A histidine just beyond a short glycine–alanine loop marked the binding site on the PRC barrel domain of ribosome maturation factor RimM from Thiobacillus denitrificans. The binder was an antibody Fv, numbered here sequentially along each chain.

Target sequence: ENEFYWSDLIGLTVMNREGVELGKVDSLMESGAHDLLVVKGRREHLIPFVAAFVGKVDLAGGTVEVDWGEDY

Starting design: VH: QVQLPESGPRLVKPSETLSLTCSVSGESINNQYYMWTWIRQHPGKGLEWIGNILPSGYTDYSPSLKTRLTISIDTSKNQFYLRLNSATAADTAVYYCARSPLYPAYPSGKQDLSVVWGQGTTVTVSS VL: DIVMTQSPLSLPVTPGEPASISCRSSQSLLRRSGRTYLDWYLQKPGQSPQLLIYLASYRASGVPDRFSGSGSGTYFTLKISRVEAEDVGVYYCMQDVQSPYTFGQGTKVEIK

Backbone model:
């Protein structure tokens, strides 16, 4: 489901499923067949913007859940 | 300089598993700005993309091979692997591994936008 | 699958003369960013392929400026302004806009 504009995602706090804050969405970037969620926090994470990795987007609460390791 | 030698058995019997290793030297395979790719070239023919893997383990497979195909990565060994089950004569080819930019962000500043290829290894599937 | 069709499949050339290879895709290679995901590769005799052009028109590092790429949408051209002997080999276009990534059949360039 692609019902969100990319600009709506900028600045959201990215939480992994272990409850760890990975950072904030800095941008989305096109990569051939896939788009990448660029997350900046303690380090940069390039997360494929697909259902396998990106879960609930809570615009009102300002968060997006990902299945992503903090050490990736 | 980055090198990507391919290794594995050069002769595979029909119905058995084709297994190859790509050993990456000159840089860490755990680099989120690159994806790691297998491509093959059938005798006297052109190039066929097999699939990609990211350091995270995320894979993208050619649909024609997907049911028989596993690509995996071991960042501690700086290697990634190809397994193709139920081999047939149609799998006879030169197999290449390659390092591709995950995103060609021109201008990016974070990666070399070149694609680095291994030298290729010939695998023959024959009884 | 996006079908990539090259023309010609064989291109005999005379050194010093220009050469041109075309590539057509069965679907547009343009994404919403305005980027066109079309690459050109050269496989010299006995070697692995090497990237010449990415995103339709950008030369890869170390590629001489006699090579240029153009086109968008579904029709693309690789031009060599003055062919040199070391330019022989098989040229492939490839799309990476949609999985599975696909190559053209190749254009064999050789000295006549």
């Amino acid at each position: 489901e692609n019902e969100f504009y990319w600009s709506d995602l900028i600045g959201l706090t990215v939480m992994n499923r272990e409850g760890v804050e990975l950072g904030k969405v800095d941008s989305l970037m096109e990569s051939g067949a896939h788009d990448l969620l660029v997350v900046k926090g303690r380090r940069e994470h390039l997360i494929p913007f697909v259902a396998a990795f990106v879960g609930k987007v809570d615009l009102a609460g300002g968060t997006v859940e990902v299945d992503w390791g903090e050490d990736y | 300089q980055v090198q990507l030698p391919e290794s594995g058995p050069r002769l595979v019997k029909p119905s058995e598993t084709l297994s190859l290793t790509c050993s990456v030297s000159g840089e860490s395979i755990n680099n989120q700005y690159y994806m790691w790719t297998w491509i093959r070239q059938h005798p006297g023919k052109g190039l066929e993309w097999i699939g990609n893997i990211l350091p995270s383990g995320y894979t993208d497979y050619s649909p024609s091979l997907k049911t028989r195909l596993t690509i995996s990565i071991d960042t501690s060994k700086n290697q990634f692997y190809l397994r193709l089950n139920s081999a047939t004569a149609a799998d006879t080819a030169v197999y290449y591994c390659a390092r591709s930019p995950l995103y060609p962000a021109y201008p990016s500043g974070k990666q070399d936008l070149s694609v680095v290829w291994g030298q290729g290894t010939t695998v023959t599937v024959s009884s | 699958d996006i079908v990539m069709t090259q023309s010609p499949l064989s291109l005999p050339v005379t050194p010093g003369e220009p050469a041109s290879i075309s590539c057509r895709s069965s679907q547009s290679l343009l994404r919403r960013s305005g980027r066109t995901y079309l690459d050109w590769y050269l496989q010299k005799p006995g070697q692995s392929p090497q990237l010449l052009i990415y995103l339709a028109s950008y030369r890869a590092s170390g590629v001489p400026d006699r090579f240029s790429g153009s086109g968008s949408g579904t029709y693309f051209t690789l031009k060599i302004s003055r062919v040199e002997a070391e330019d022989v080999g098989v040229y492939y276009c490839m799309q990476d806009v949609q999985s599975p990534y696909t190559f053209g059949q190749g254009t064999k360039v050789e000295i006549k």

All structures, and all effects of changes on binding, were computed rather than measured.

In the starting model, heavy-chain CDR-H2 lay against the target's His34, Pro48, Phe53 and Trp68. CDR-H1 met target Glu44 and Leu46, CDR-H3 covered a patch including target Met29 and Leu36, and the light chain gathered around the target's Glu30–Ala33 segment. Each variant was built from, and compared with, the running best.

## Variant 1: light-chain D96N

For light-chain D96N, in CDR-L3, predicted binding to the target was steady. Aspartate and asparagine alike only grazed the target's Gly32 and Ala33, suggesting that the negative charge mattered little there. The starting design remained the running best.

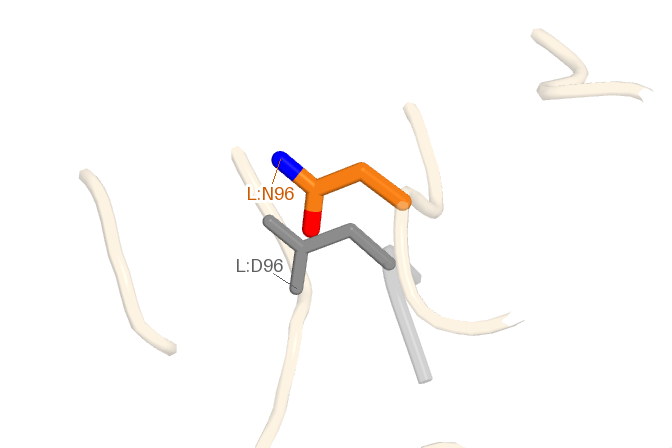
Light-chain D96N, with no target residue near enough to draw; close-ups show the old side chain in gray, the new one in orange and target residues in blue. Throughout, dashed lines are the polar contacts of just the one model drawn; the description keeps to bonds found in a majority of the models.

## Variant 2: heavy-chain M35W

In the heavy-chain M35W variant, the modelled bond with the target was stronger than in the running best. The CDR-H1 methionine had made no consistent contact, whereas tryptophan rested against target His34. Heavy-chain Asp60 also gained a hydrogen bond to that histidine, while heavy-chain Tyr58 lost its own. The broad indole ring probably filled space beside the imidazole that methionine had left open. This variant became the running best.

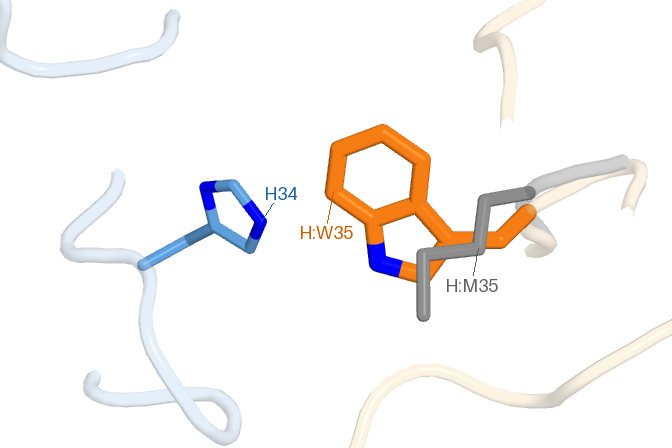
Heavy-chain M35W beside target His34.

## Variant 3: light-chain S33P

When light-chain S33P was introduced into the running best, predicted binding declined. The CDR-L1 serine had hydrogen-bonded to target Glu30 through both its backbone and its side chain, but proline only brushed the glutamate. Proline has neither a backbone NH nor a hydroxyl to offer a carboxylate, which likely explained the decline. The change was dropped.

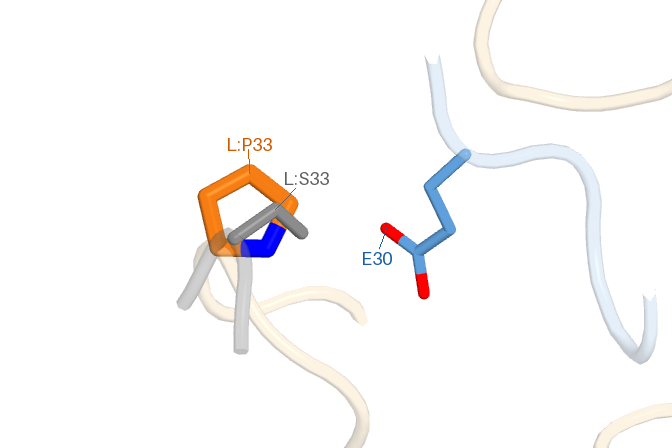
Light-chain S33P beside target Glu30.

## Variant 4: heavy-chain Y103S

For heavy-chain Y103S, computed binding was higher. In the running best, this CDR-H3 tyrosine had offered only a backbone hydrogen bond to target Ser31. Serine lay against target Met29 and hydrogen-bonded to the backbone of target Glu30. Heavy-chain Trp35 and Leu102 gained hydrogen bonds to target Ser31, although light-chain Arg31 lost its salt bridge with target Glu30. A compact polar residue may have let the loop settle better along this strand. The change was carried forward.

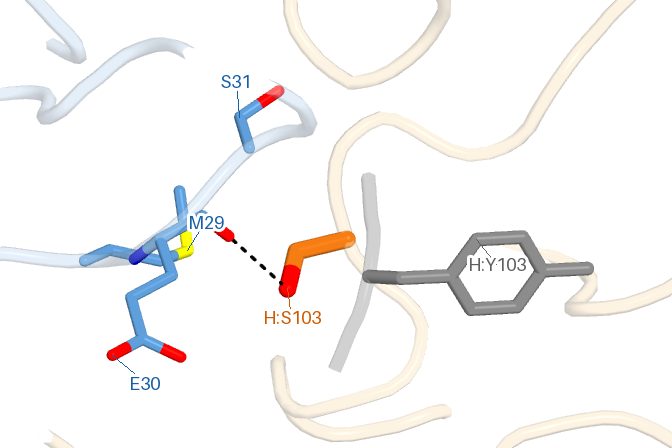
Heavy-chain Y103S with target Met29, Glu30 and Ser31.

## Variant 5: heavy-chain Y58E

In the heavy-chain Y58E variant, the predicted bond with the target was much weaker than in the running best. The CDR-H2 tyrosine had hydrogen-bonded to target His34 and nestled among the target's His34, Pro48, Val50 and Phe53. Glutamate kept the hydrogen bond but packed only against Phe53, and heavy-chain Asp60 lost its hydrogen bond to the histidine. A flexible, charged side chain seemed a poor substitute for a ring on this largely nonpolar surface. Tyrosine was retained.

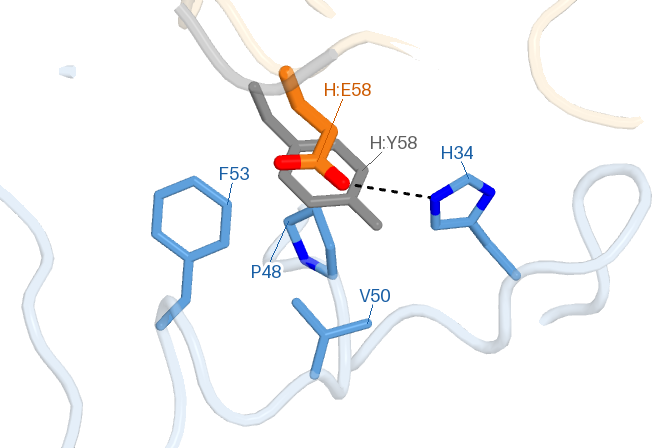
Heavy-chain Y58E with target His34, Pro48, Val50 and Phe53.

## Variant 6: light-chain Y101N

When light-chain Y101N was introduced, modelled binding held steady. The CDR-L3 tyrosine had covered target Gly32 and Ala33 and hydrogen-bonded to the latter's backbone, while asparagine made no lasting contact. The contacts did not explain why this loss was tolerated. The running best stood.

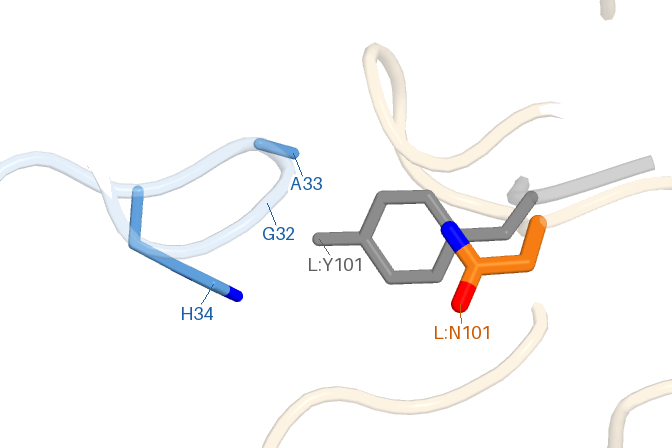
Light-chain Y101N with target Gly32, Ala33 and His34.

## Variant 7: light-chain Y37L

For light-chain Y37L, predicted binding was lower. The CDR-L1 tyrosine had both leaned on target Glu30 and hydrogen-bonded to it. Leucine, which has no side-chain donor, touched target Gly32 instead. As with light-chain S33P, removing a polar partner of the glutamate appeared costly, and the change was set aside.

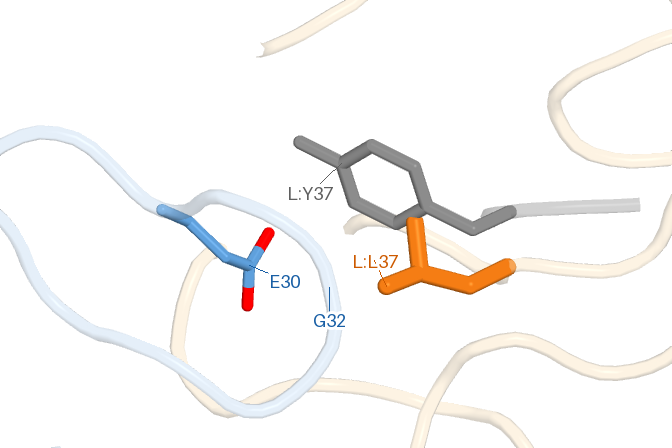
Light-chain Y37L with target Glu30 and Gly32.

## Variant 8: heavy-chain D60Q

In the heavy-chain D60Q variant, the computed bond with the target was weaker than in the running best. The CDR-H2 aspartate had hydrogen-bonded to target His34, whereas glutamine made only glancing contact with the target's Ala33 and His34. The short carboxylate may have suited the imidazole better than a longer, neutral amide. Aspartate was kept.

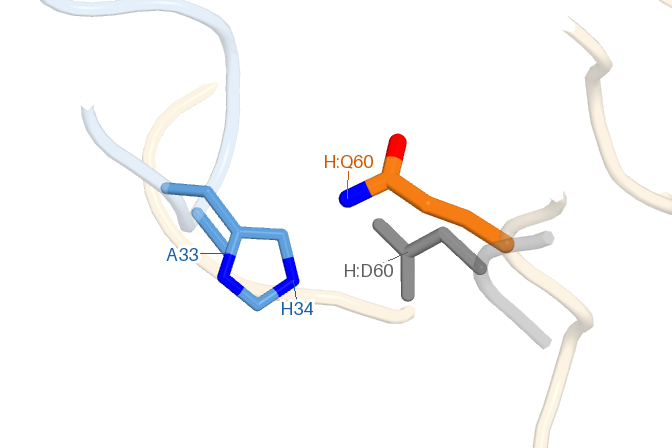
Heavy-chain D60Q with target Ala33 and His34.

## Variant 9: light-chain D96Q

When light-chain D96Q was introduced, predicted binding was essentially unchanged. Aspartate had skimmed target Gly32, and the longer glutamine did little more, grazing target Gly32 and Ala33. Together with D96N, this suggested that the position lay at the margin of the interface. The change was not adopted.

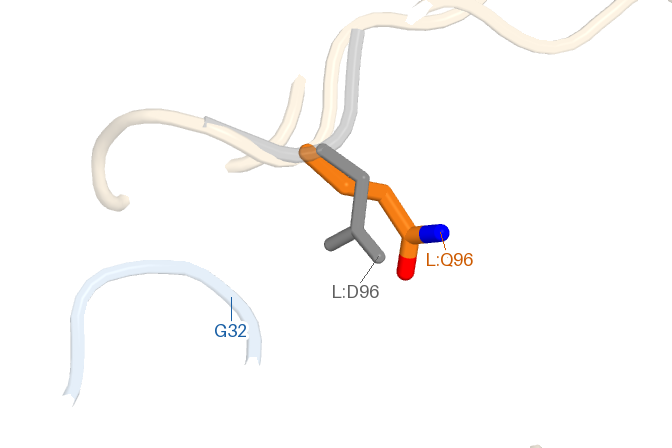
Light-chain D96Q near target Gly32.

## Variant 10: heavy-chain Y58Q

For heavy-chain Y58Q, modelled binding was far lower. Glutamine kept tyrosine's contact with target Phe53 but lost those with the target's His34, Pro48 and Val50. Heavy-chain Trp35 and Asp60 also lost interactions with the histidine. Because neutral glutamine fared poorly just as glutamate had, the missing ring was a likelier common cause than charge. Tyrosine again stayed.

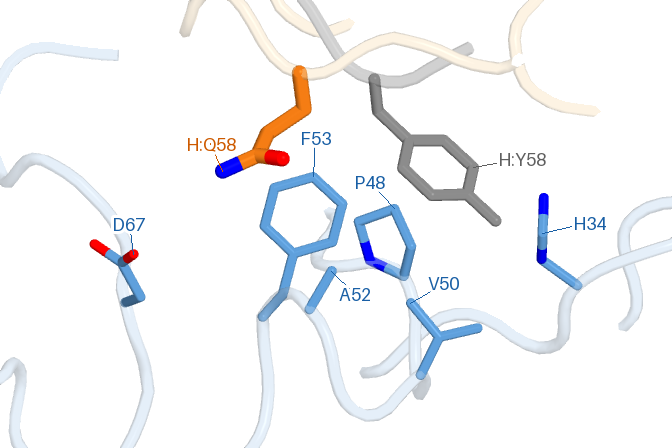
Heavy-chain Y58Q with target His34, Pro48, Val50, Ala52, Phe53 and Asp67.

## Variant 11: heavy-chain P55F

In the heavy-chain P55F variant, the predicted bond with the target was stronger than in the running best. The CDR-H2 proline had no regular contact, whereas phenylalanine reached target Trp68 and Tyr72, taking over from heavy-chain Ser56. A phenyl ring probably covered these aromatic residues better than the small serine could. Heavy-chain Tyr58 also gained contact with target Ala52. Heavy-chain Asp60 lost its hydrogen bond to target His34, so that interaction was apparently not indispensable. The variant became the running best.

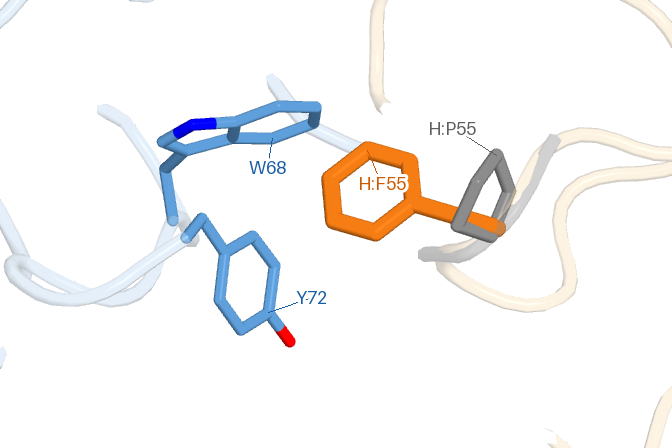
Heavy-chain P55F with target Trp68 and Tyr72.

## Variant 12: heavy-chain Q32Y

When heavy-chain Q32Y was introduced, computed binding declined sharply. The CDR-H1 glutamine had hydrogen-bonded to the backbone of target Glu44 and Leu46 while lying along target His45 and Leu46. Tyrosine gave up these interactions and met target Tyr72 instead, and heavy-chain Tyr58 lost its hydrogen bond to target His34. An amide can both donate to and accept from an exposed strand edge, a role that the new aromatic contact evidently could not replace. The change was discarded.

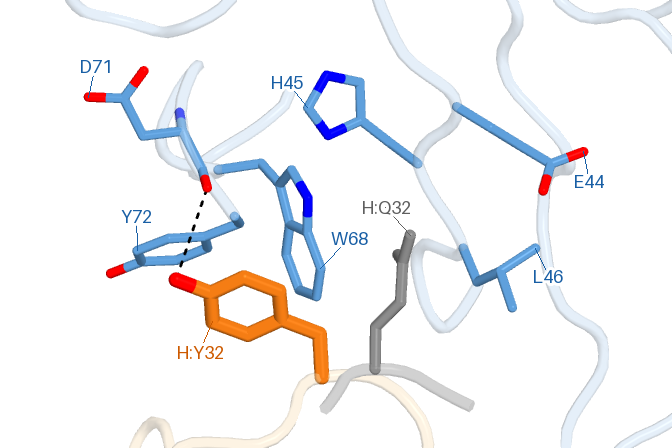
Heavy-chain Q32Y with target Glu44, His45, Leu46, Trp68, Asp71 and Tyr72.

## Variant 13: heavy-chain S56T

For heavy-chain S56T, predicted binding was higher. The CDR-H2 serine had made only faint contact with target Phe53 and Tyr72. Threonine packed against both and against target Trp68, and heavy-chain Leu54 also came to rest on target Phe53. The added methyl group plausibly filled a small gap among the aromatic rings. The change was carried forward.

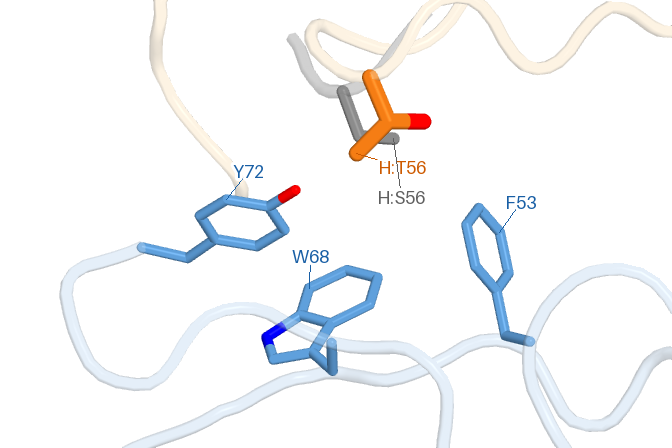
Heavy-chain S56T with target Phe53, Trp68 and Tyr72.

## Variant 14: heavy-chain S103N

In the heavy-chain S103N variant, the modelled bond with the target was about as strong as in the running best. Like serine, asparagine touched target Met29 and hydrogen-bonded to the backbone of target Glu30, and it also packed against that glutamate. Contacts elsewhere were both gained and lost. Either compact polar residue seemed able to fill the role, and serine was retained.

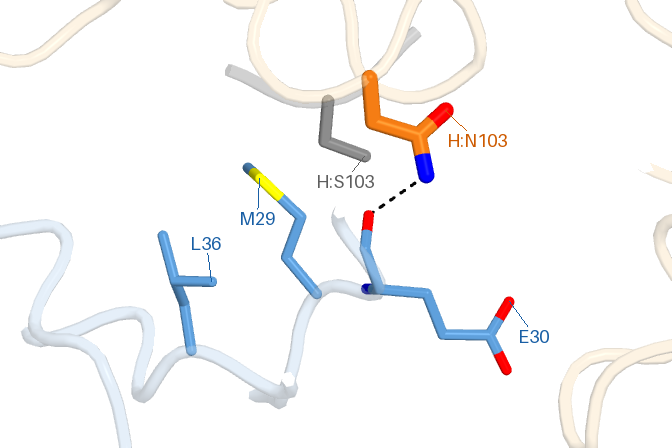
Heavy-chain S103N with target Met29, Glu30 and Leu36.

## Variant 15: light-chain V97P

When light-chain V97P was introduced, predicted binding held steady. Valine and proline both sat at the fringe of the target's Gly32 and Ala33. Unlike at light-chain position 33, proline displaced no hydrogen bond to the target at this CDR-L3 position, which may be why it was tolerated. The running best was unchanged.

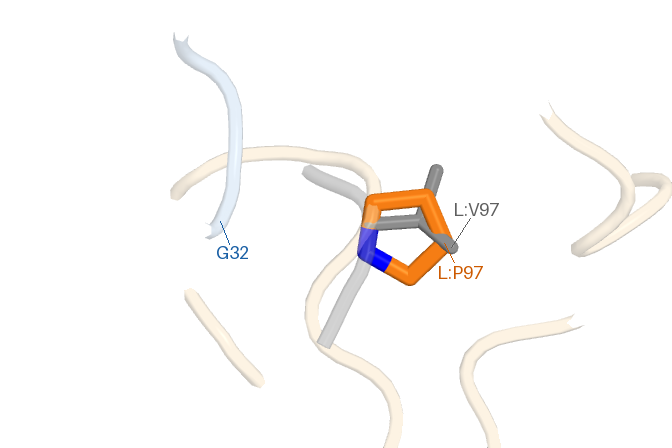
Light-chain V97P near target Gly32.

## Variant 16: heavy-chain Y33K

For heavy-chain Y33K, computed binding was about the same. The CDR-H1 tyrosine had hydrogen-bonded to target Glu44 and rested on target Leu46. Lysine formed no persistent contact, not even a salt bridge with the glutamate. The lack of a penalty was not evident from the contacts, and the change was not taken up.

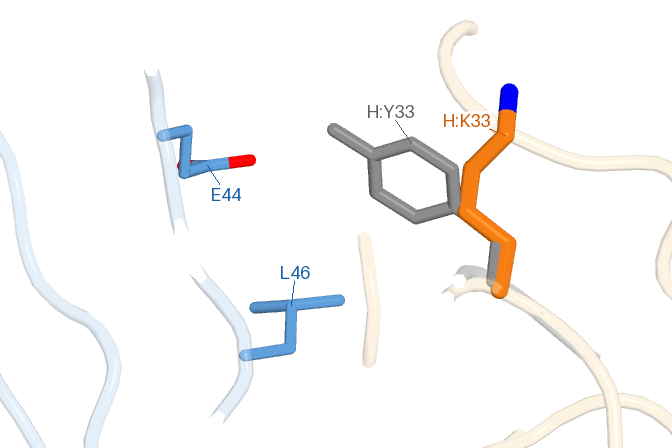
Heavy-chain Y33K with target Glu44 and Leu46.

## Variant 17: heavy-chain Y106F

In the heavy-chain Y106F variant, the predicted bond with the target was comparable to that in the running best. Phenylalanine preserved the CDR-H3 tyrosine's packing against the target's Met29, Glu44 and Leu46 but lost its hydrogen bond to Glu44. The hydroxyl therefore appeared to add little. The running best stood.

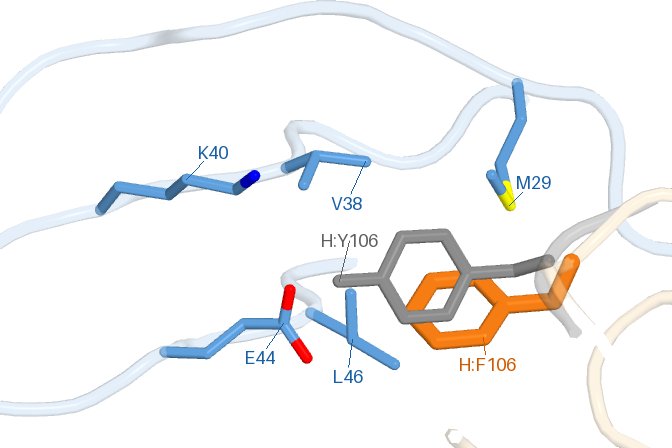
Heavy-chain Y106F with target Met29, Val38, Lys40, Glu44 and Leu46.

## Final design and requirements of the site

The best design overall was variant 13, carrying heavy-chain M35W, P55F, S56T and Y103S. It was predicted to bind far better than the starting design, with a confidently modelled interface.

Final design: VH: QVQLPESGPRLVKPSETLSLTCSVSGESINNQYYWWTWIRQHPGKGLEWIGNILFTGYTDYSPSLKTRLTISIDTSKNQFYLRLNSATAADTAVYYCARSPLSPAYPSGKQDLSVVWGQGTTVTVSS VL: DIVMTQSPLSLPVTPGEPASISCRSSQSLLRRSGRTYLDWYLQKPGQSPQLLIYLASYRASGVPDRFSGSGSGTYFTLKISRVEAEDVGVYYCMQDVQSPYTFGQGTKVEIK

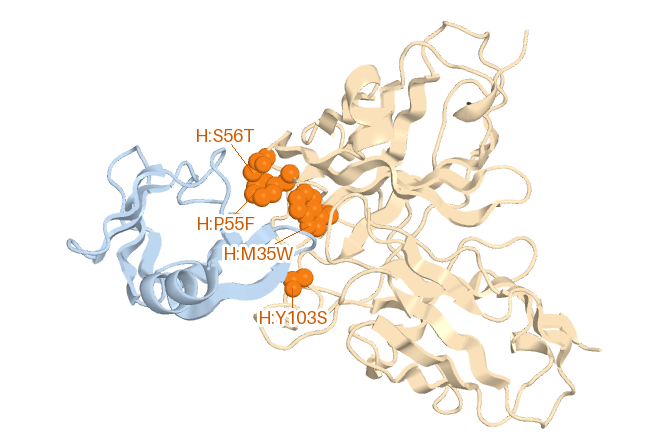
The final complex, with the target in pale blue, the binder in pale orange and side chains that differ from the starting design as orange spheres.

The predictions favored close packing around the target's His34 and its Phe53, Trp68 and Tyr72 cluster. This came from aromatic rings at heavy-chain positions 35, 55 and 58 and a threonine at position 56. Beside the histidine, heavy-chain Asp60 was preferred to glutamine.

Along the target's strands, the predictions favored well-placed polar groups. Heavy-chain Gln32 paired with the backbone of target Glu44 and Leu46, serine or asparagine at heavy-chain position 103 met the backbone of target Glu30, and light-chain Ser33 and Tyr37 supplied hydrogen bonds to that glutamate.

The tested substitutions at light-chain positions 96, 97 and 101 and heavy-chain positions 33 and 106 made little predicted difference, even where a hydrogen bond was lost. The models argued against stripping target Glu30 of its light-chain donors, and most strongly against replacing heavy-chain Tyr58 with a flexible polar side chain or heavy-chain Gln32 with a bulky ring.